# Side-chain swaps in a nanobody against a nuclear transport factor 2 family protein

The surface covered by this nanobody was a patch of strands and loops running out to the C-terminal tail of its target, a nuclear transport factor 2 family protein from Bacteroidota.

Target sequence: MRTTKEVWEHHCIAFANANIDDVMFDFADDAIYVTTNKVIKGKENIYKQYDNHFKSLEVGSTSKIVSETIEGEIVFFEWTADTPSIYIADGVDTFVIRDGFIVAQTVRGTVISKVK

Starting nanobody: QVQLVESGGGLVQAGGSLRLSCAASGRSISDFLMAWFRQAPGKEREFVAAVTSSDKIYYADSVKGRFTISRDNAKNTVFLQMNSLKPEDTAVYYCAALEEVDVSEPGERENYWGQGTQVTVSS

Predicted starting complex, target first:
């Protein structure tokens, strides 16, 4: 059974490779994805979030994890993104990782559009 | 609909200061993330600073400690105080009123842009 840190490290590699199947391997079947006033339930619906993300990636896009904290089943991390069309300075996620799988993810970040 | 008009640009010597203003009409700036961008000749438009509707403030690394964004909702105006100016700050500066959108939400955005004001920093 993977530890919280092992799941987190695998997930980072999978996400960096834009490998949707590998990313989704880390989610429990009944995982939830939580944002401001919205909850997405179940692995198949979370798949759609990641699929849209990877399909929308622009050439020249970069992102960076700027801090991470791992405690028990919790991974808290802050990130930035800089793409041809947007900038995000305040990305923040939490993963709850239990029994070797992500059971919950929260996401928040303010999109600063670079385009008219 | 929102109209944005920048002012306060000009020619200044390196080490000097300028204060840019962006007057908005049509809707309250309190509904938007207000941002400054800049574009030098031959370069892509670059993020400078932003203030959210909840007063969170972000700066590009290149301007941190030198520039200050602020807004006055009662005057419907956003400001950019630029100190310790360098020749590389020379650009047209644009004010933008951006719909505040969470990264997890797809959708169309309401974005409004001014026509820009020239800042020239001489050495």
């Amino acid at each position: 059974m993977r530890t919280t840190k092992e799941v987190w490290e695998h997930h980072c590699i999978a996400f960096a490779n834009a490998n949707i199947d590998d990313v989704m391997f880390d989610f429990a079947d009944d995982a939830i994805y939580v944002t401001t006033n919205k909850v997405i339930k179940g692995k198949e619906n979370i798949y759609k979030q990641y699929d849209n993300h990877f399909k929308s990636l622009e050439v020249g896009s970069t992102s960076k994890i700027v801090s991470e904290t791992i405690e028990g089943e919790i991974v808290f991390f802050e990130w930035t993104a800089d793409t041809p069309s947007i900038y995000i300075a305040d990305g923040v996620d939490t993963f709850v990782i239990r029994d070797g799988f992500i059971v919950a993810q929260t996401v928040r970040g303010t999109v600063i559009s670079k385009v008219k | 609909q929102v109209q944005l008009v920048e002012s306060g640009g000009g020619l200044v010597q390196a080490g000097g200061s300028l204060r840019l203003s962006c007057a908005a009409s049509g809707r309250s700036i309190s509904d938007f993330l207000m941002a400054w961008f800049r574009q030098a000749p031959g370069k892509e438009r670059e993020f400078v600073a932003a203030v959210t509707s909840s007063d969170k403030i972000y700066y590009a690394d290149s301007v941190k400690g030198r520039f200050t964004i602020s807004r006055d909702n009662a005057k419907n105006t956003v400001f950019l105080q630029m100190n310790s100016l360098k020749p590389e700050d020379t650009a047209v500066y644009y004010c933008a009123a951006l719909e505040e959108v969470d990264v997890s939400e797809p959708g169309e955005r309401e974005n409004y842009w001014g026509q820009g004001t020239q800042v020239t920093v001489s050495s």

The binder's CDR3 lay against target W79, I88 and R108 through S113, while its framework mainly covered the tail. Numbering is sequential along each chain, not by an antibody scheme. All structures and binding changes here were computed, not measured. Each variant was built on the parent sequence, meaning the best design so far.

## 1. R109L

CDR3 residue R109 only grazed target V111. Carrying R109L, the binder formed a weaker predicted interaction than the parent sequence. No reliable pose emerged, and so faint a contact did not explain the loss.

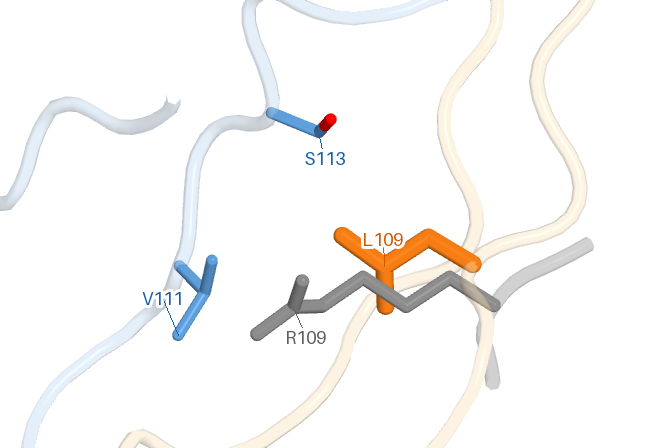
R109L near target V111 and S113, with the old side chain gray, the new one orange and target residues blue. Only one of the repeated predictions is pictured each time, with dashes for its possible hydrogen bonds; the text counts only contacts that most of the models share.

## 2. S104A and N111Q

In CDR3, S104 rested on target T35, and N111 hydrogen-bonded to target S113. With both swaps, the modelled binder held the target less firmly. Its placement was uncertain, and disturbing either contact could have been responsible.

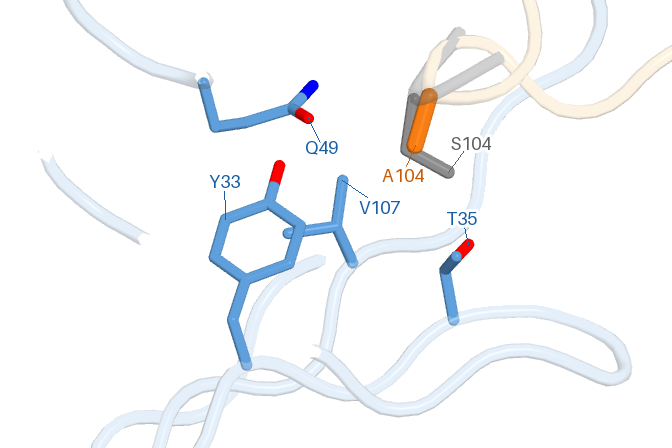
S104A beside target Y33, T35, Q49 and V107.

## 3. K56R and V103P

K56 in CDR2 had no steady partner, whereas V103 in CDR3 touched target W79, I88 and G109, sharing a backbone hydrogen bond with the last. This variant was predicted to bind far less tightly. No dependable pose was found. Proline's lack of a backbone NH was a plausible, unisolated cause.

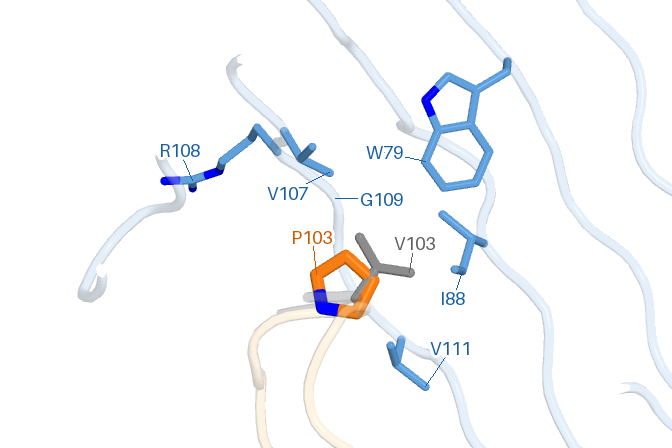
V103P among target W79, I88 and G109.

## 4. D102Q

CDR3's D102 leaned on target R108 and hydrogen-bonded to the target's G109 backbone. D102Q tended to leave computed binding alone and was not kept. Glutamine preserved both contacts, which probably explained the tie, and reached target T36, while binder V103 left target W79.

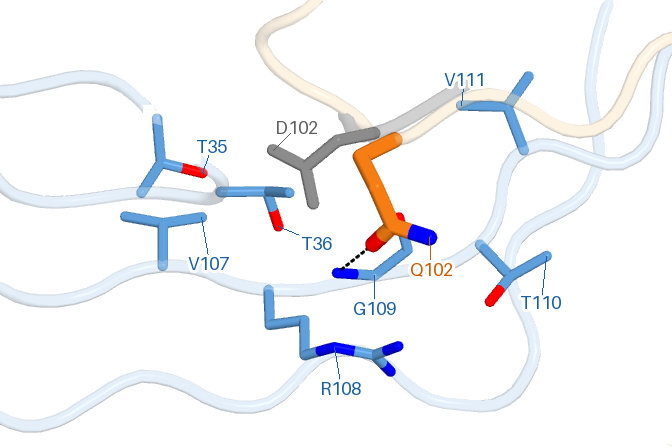
D102Q with target T36, R108 and G109.

## 5. V101L and V103L

V101 in CDR3 met target V111 through packing and a backbone hydrogen bond, and binder V103 lay against target W79, I88 and G109. Carrying two leucines, the binder made a weaker modelled interaction. The pose was unresolved, but extra bulk at either site may have crowded the loop.

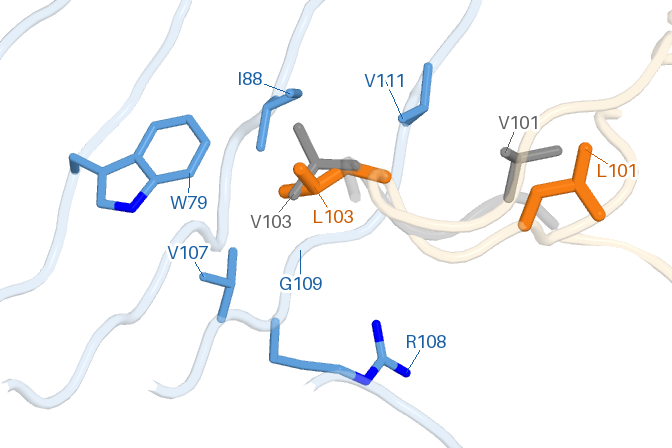
V101L and V103L near target W79, I88 and V111.

## 6. A50L and D102E

A50 in CDR2 brushed target I112, and binder D102 contacted target R108 and G109. With these swaps, the binder was predicted to hold on far less firmly. It had no trustworthy pose. Since the similarly sized glutamine was tolerated at 102, glutamate's length seemed a less likely cause than its repositioned charge or crowding by L50.

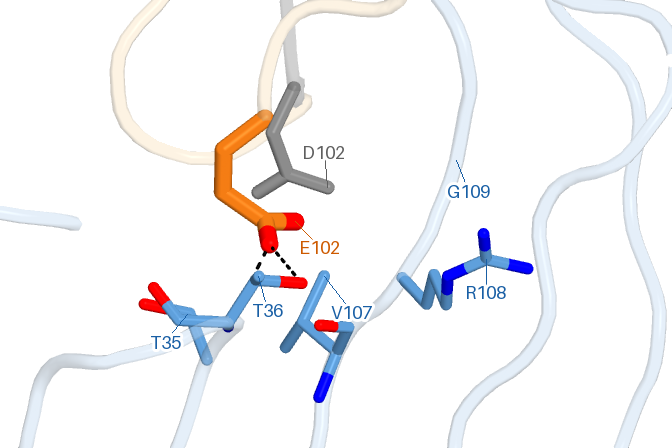
D102E beside target T35, T36, R108 and G109.

## 7. S104I and E105D

In CDR3, S104 touched target T35, and E105 skimmed target T36. This variant was expected to bind more tightly and became the parent sequence.

I104 nestled against target Y33, T35, K38, Q49 and V107, while D105 only grazed target K38. Binder D102 traded its hydrogen bond to target G109 for bonds to T35 and the N37 backbone, and binder Y58 reached target T110. Binder V101 lost its backbone bond to target V111, and V103 left target I88. Isoleucine plausibly filled space that serine had left empty, although neither swap was tested alone.

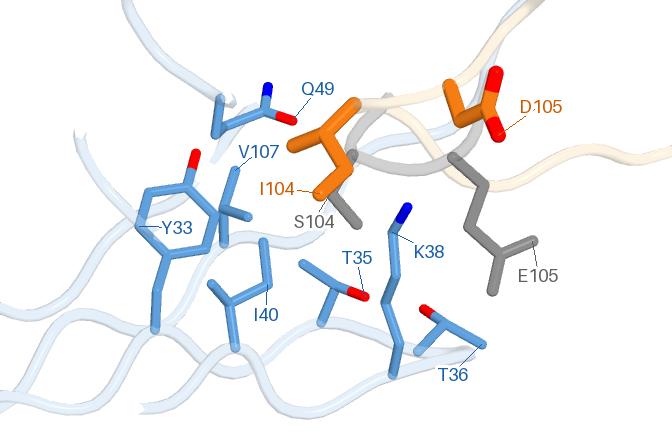
S104I and E105D with target Y33, T35, K38, Q49 and V107.

## 8. V103Y

Binder V103 now sat among target W79, V107, R108, G109 and V111. V103Y greatly worsened predicted binding. No reliable pose remained, perhaps because the ring was too large for this enclosed site.

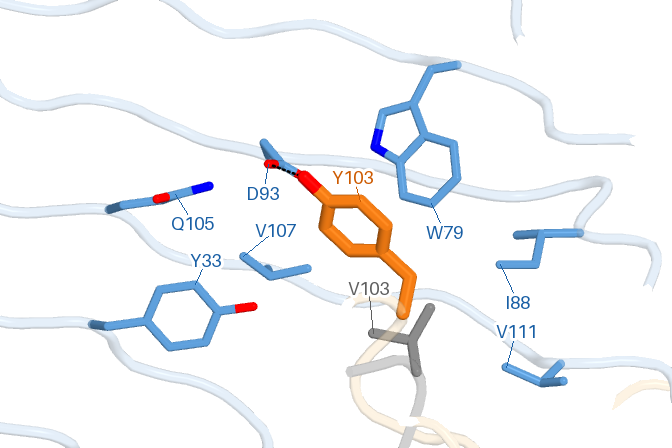
V103Y amid target Y33, W79, I88 and V107.

## 9. V103N

The same valine, beside target W79 and V111, became asparagine. Carrying V103N, the binder formed a much weaker computed interaction. Its position was uncertain, but asparagine is close to valine in size, suggesting that polarity or shape mattered too.

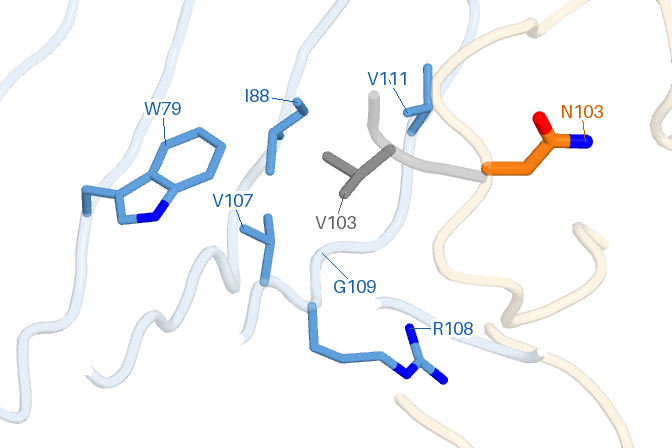
V103N near target W79, V107 and V111.

## 10. L33Q and V103T

L33 in CDR1 lay on target I112, and binder V103 adjoined target W79. With both made polar, the modelled binder held the target far less firmly. It lacked a dependable pose. Threonine keeps valine's shape, so lost hydrophobic contact at either site was a reasonable explanation.

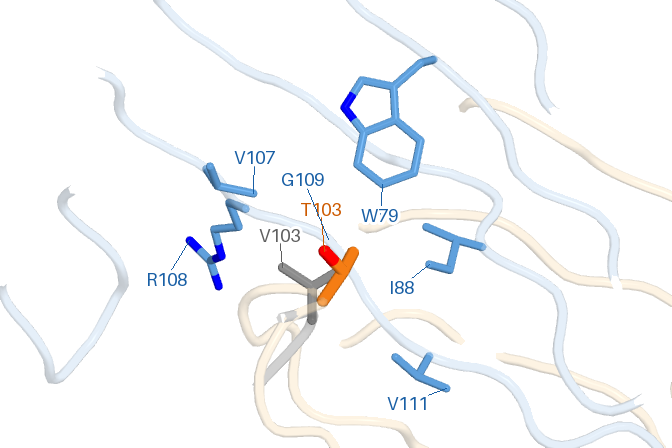
V103T beside target W79, V107 and V111.

## 11. Y58W and I104L

Y58 in CDR2 touched target A89 and hydrogen-bonded to target D90 and T110, while binder I104 covered the patch around target Y33. This variant was predicted to bind much less tightly. With no clear pose, either the larger ring or leucine's different branching could have spoiled the fit.

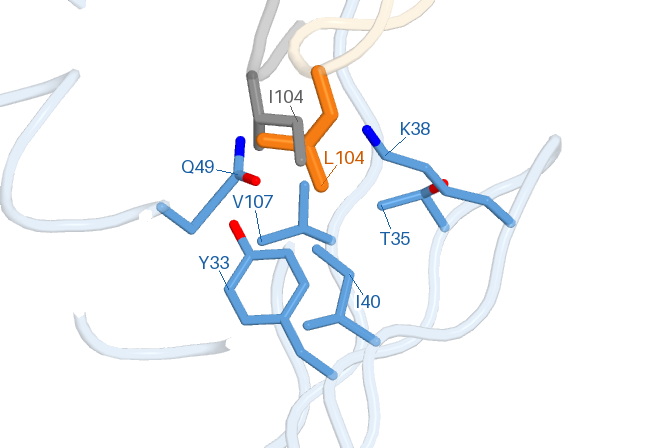
I104L among target Y33, T35, K38 and Q49.

## 12. G107Y

G107 in CDR3 had no consistent target contact. G107Y improved modelled binding and joined the parent sequence. Tyrosine lightly touched target S56, E58, S85 and I86, while binder P106 gained target I86 and binder R109 gained target S113. Replacing flexible glycine may have steadied the loop while widening its footprint.

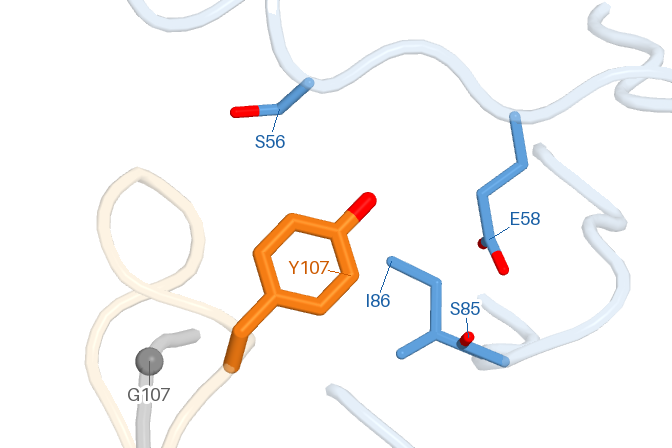
G107Y near target S56, E58, S85 and I86.

## 13. D105W

Binder D105 by now formed a salt bridge with target K38. Carrying D105W, the binder made a far weaker predicted interaction. No reliable pose emerged; losing the charge, adding a bulky ring, or both were likely causes.

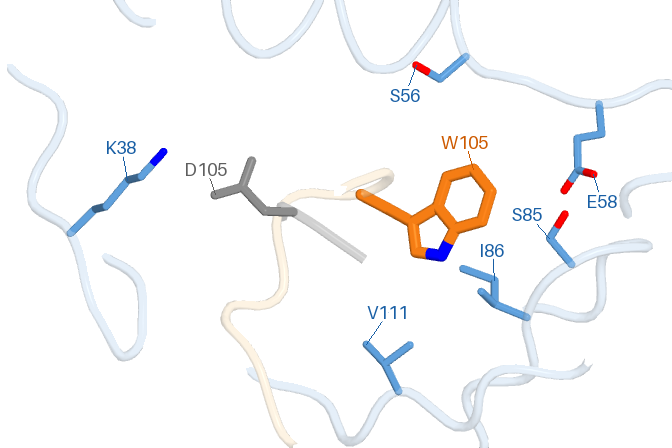
D105W laid onto the parent's pose, with target K38, S56, E58 and I86.

## 14. Y58F and L98N

Binder Y58 touched target A89 and I112 and hydrogen-bonded to target D90 and T110. L98 in CDR3 rested on target I112 and S113. With both swaps, the binder held the target more firmly in the prediction, and both were carried forward.

F58 kept the ring's packing without the hydrogen bonds. N98 left target I112 but hydrogen-bonded to the target's S113 backbone, and binder K56 settled against target D90. These additions may have outweighed the losses, though neither swap could be credited separately.

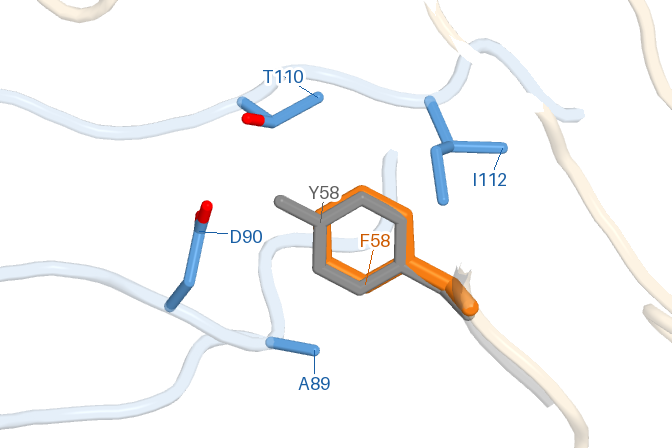
Y58F against target A89, D90, T110 and I112.

## 15. D102T

Binder D102 hydrogen-bonded to target T35 and the N37 backbone. Taken alone, D102T was expected to bind less tightly than the parent sequence. Threonine merely brushed target T36 and V111, binder V103 left target V111, and binder D105 lost its bridge to target K38. Unlike aspartate or the earlier glutamine, threonine probably lacked the reach to anchor the loop.

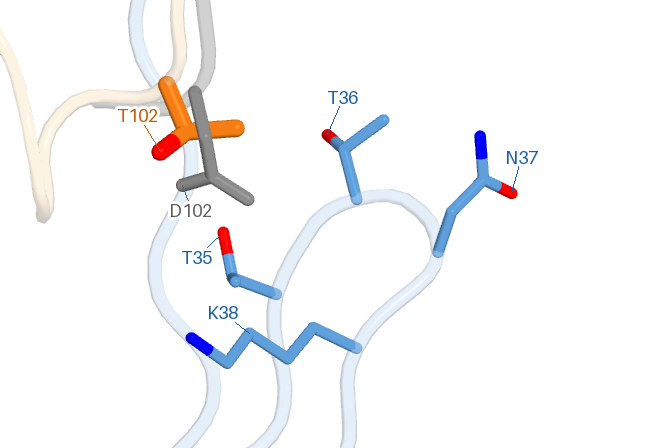
D102T beside target T35, T36, N37 and K38.

## 16. K56R and V103L

Binder K56 formed a salt bridge with target D90, and V103 occupied the site beside target W79. Together, the swaps sharply worsened computed binding. R56 kept the bridge but approached the positively charged target R108, while L103 kept valine's partners and added target I88. Binder D102 shifted its packing from target N37 to T35, and D105 lost its bridge to target K38. Charge repulsion or a loop displaced by leucine could have been responsible.

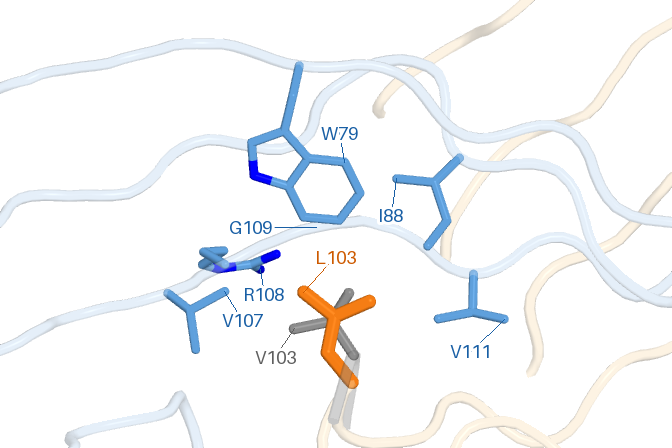
V103L among target W79, I88, V107 and V111.

## 17. N98I and I104S

Binder N98 hydrogen-bonded to the target's S113 backbone, and I104 touched target Y33, T35, K38 and Q49. Carrying both swaps, the binder formed a weaker modelled interaction. I98 touched target S113 without that bond, and S104 replaced broad packing with hydrogen bonds to target K38 and Q49. Binder N111 gained contacts with target S113, but binder R45, A50 and D102 each lost an interaction. The new bonds apparently did not repay the losses.

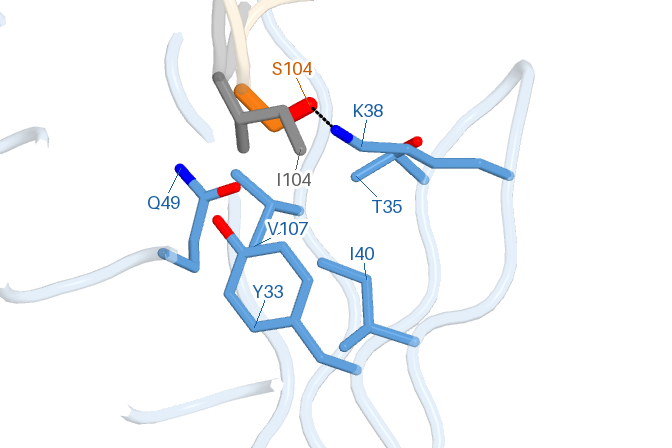
I104S near target Y33, T35, K38 and Q49.

## The resulting design

Variant 14 was the best overall, combining Y58F, L98N, S104I, E105D and G107Y. It had a confidently modelled interface and far better predicted binding than the start.

Final sequence: QVQLVESGGGLVQAGGSLRLSCAASGRSISDFLMAWFRQAPGKEREFVAAVTSSDKIFYADSVKGRFTISRDNAKNTVFLQMNSLKPEDTAVYYCAANEEVDVIDPYERENYWGQGTQVTVSS

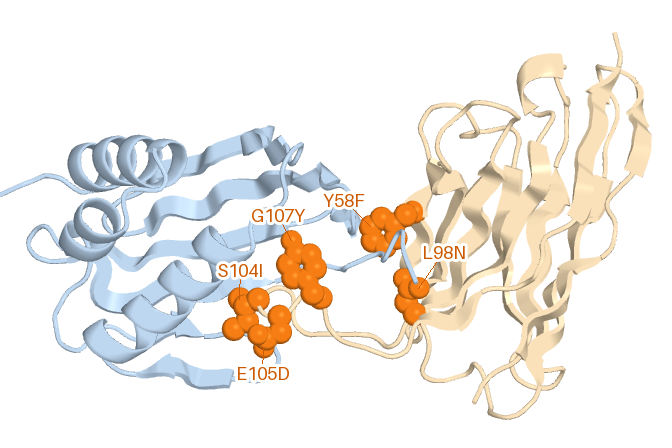
The final complex, with the target pale blue, the binder pale orange and changed side chains as orange spheres.

## What this target wants from a binder

The predictions favored a closely fitted CDR3: compact, hydrophobic valine at 103 against target W79, isoleucine at 104 beside target Y33, and tyrosine at 107 by target S85 and I86. Polar anchors surrounded them, with a hydrogen-bonding side chain of sufficient reach at 102, aspartate at 105 facing target K38, and asparagine at 98 on the target's S113 backbone. Support for binder F58, N98 and I104 came only from paired swaps.

Outside CDR3, binder L33, F37, F47, A50 and F58 gave target I112 nonpolar surroundings, K56 paired with target D90, and W113 covered the target's tail. The framework positions were never varied.

Above all, the predictions argued against replacing binder V103, since every variant that did so fared worse, including tyrosine and asparagine on their own. They also disfavored threonine at binder position 102, tryptophan at 105 and leucine at 109.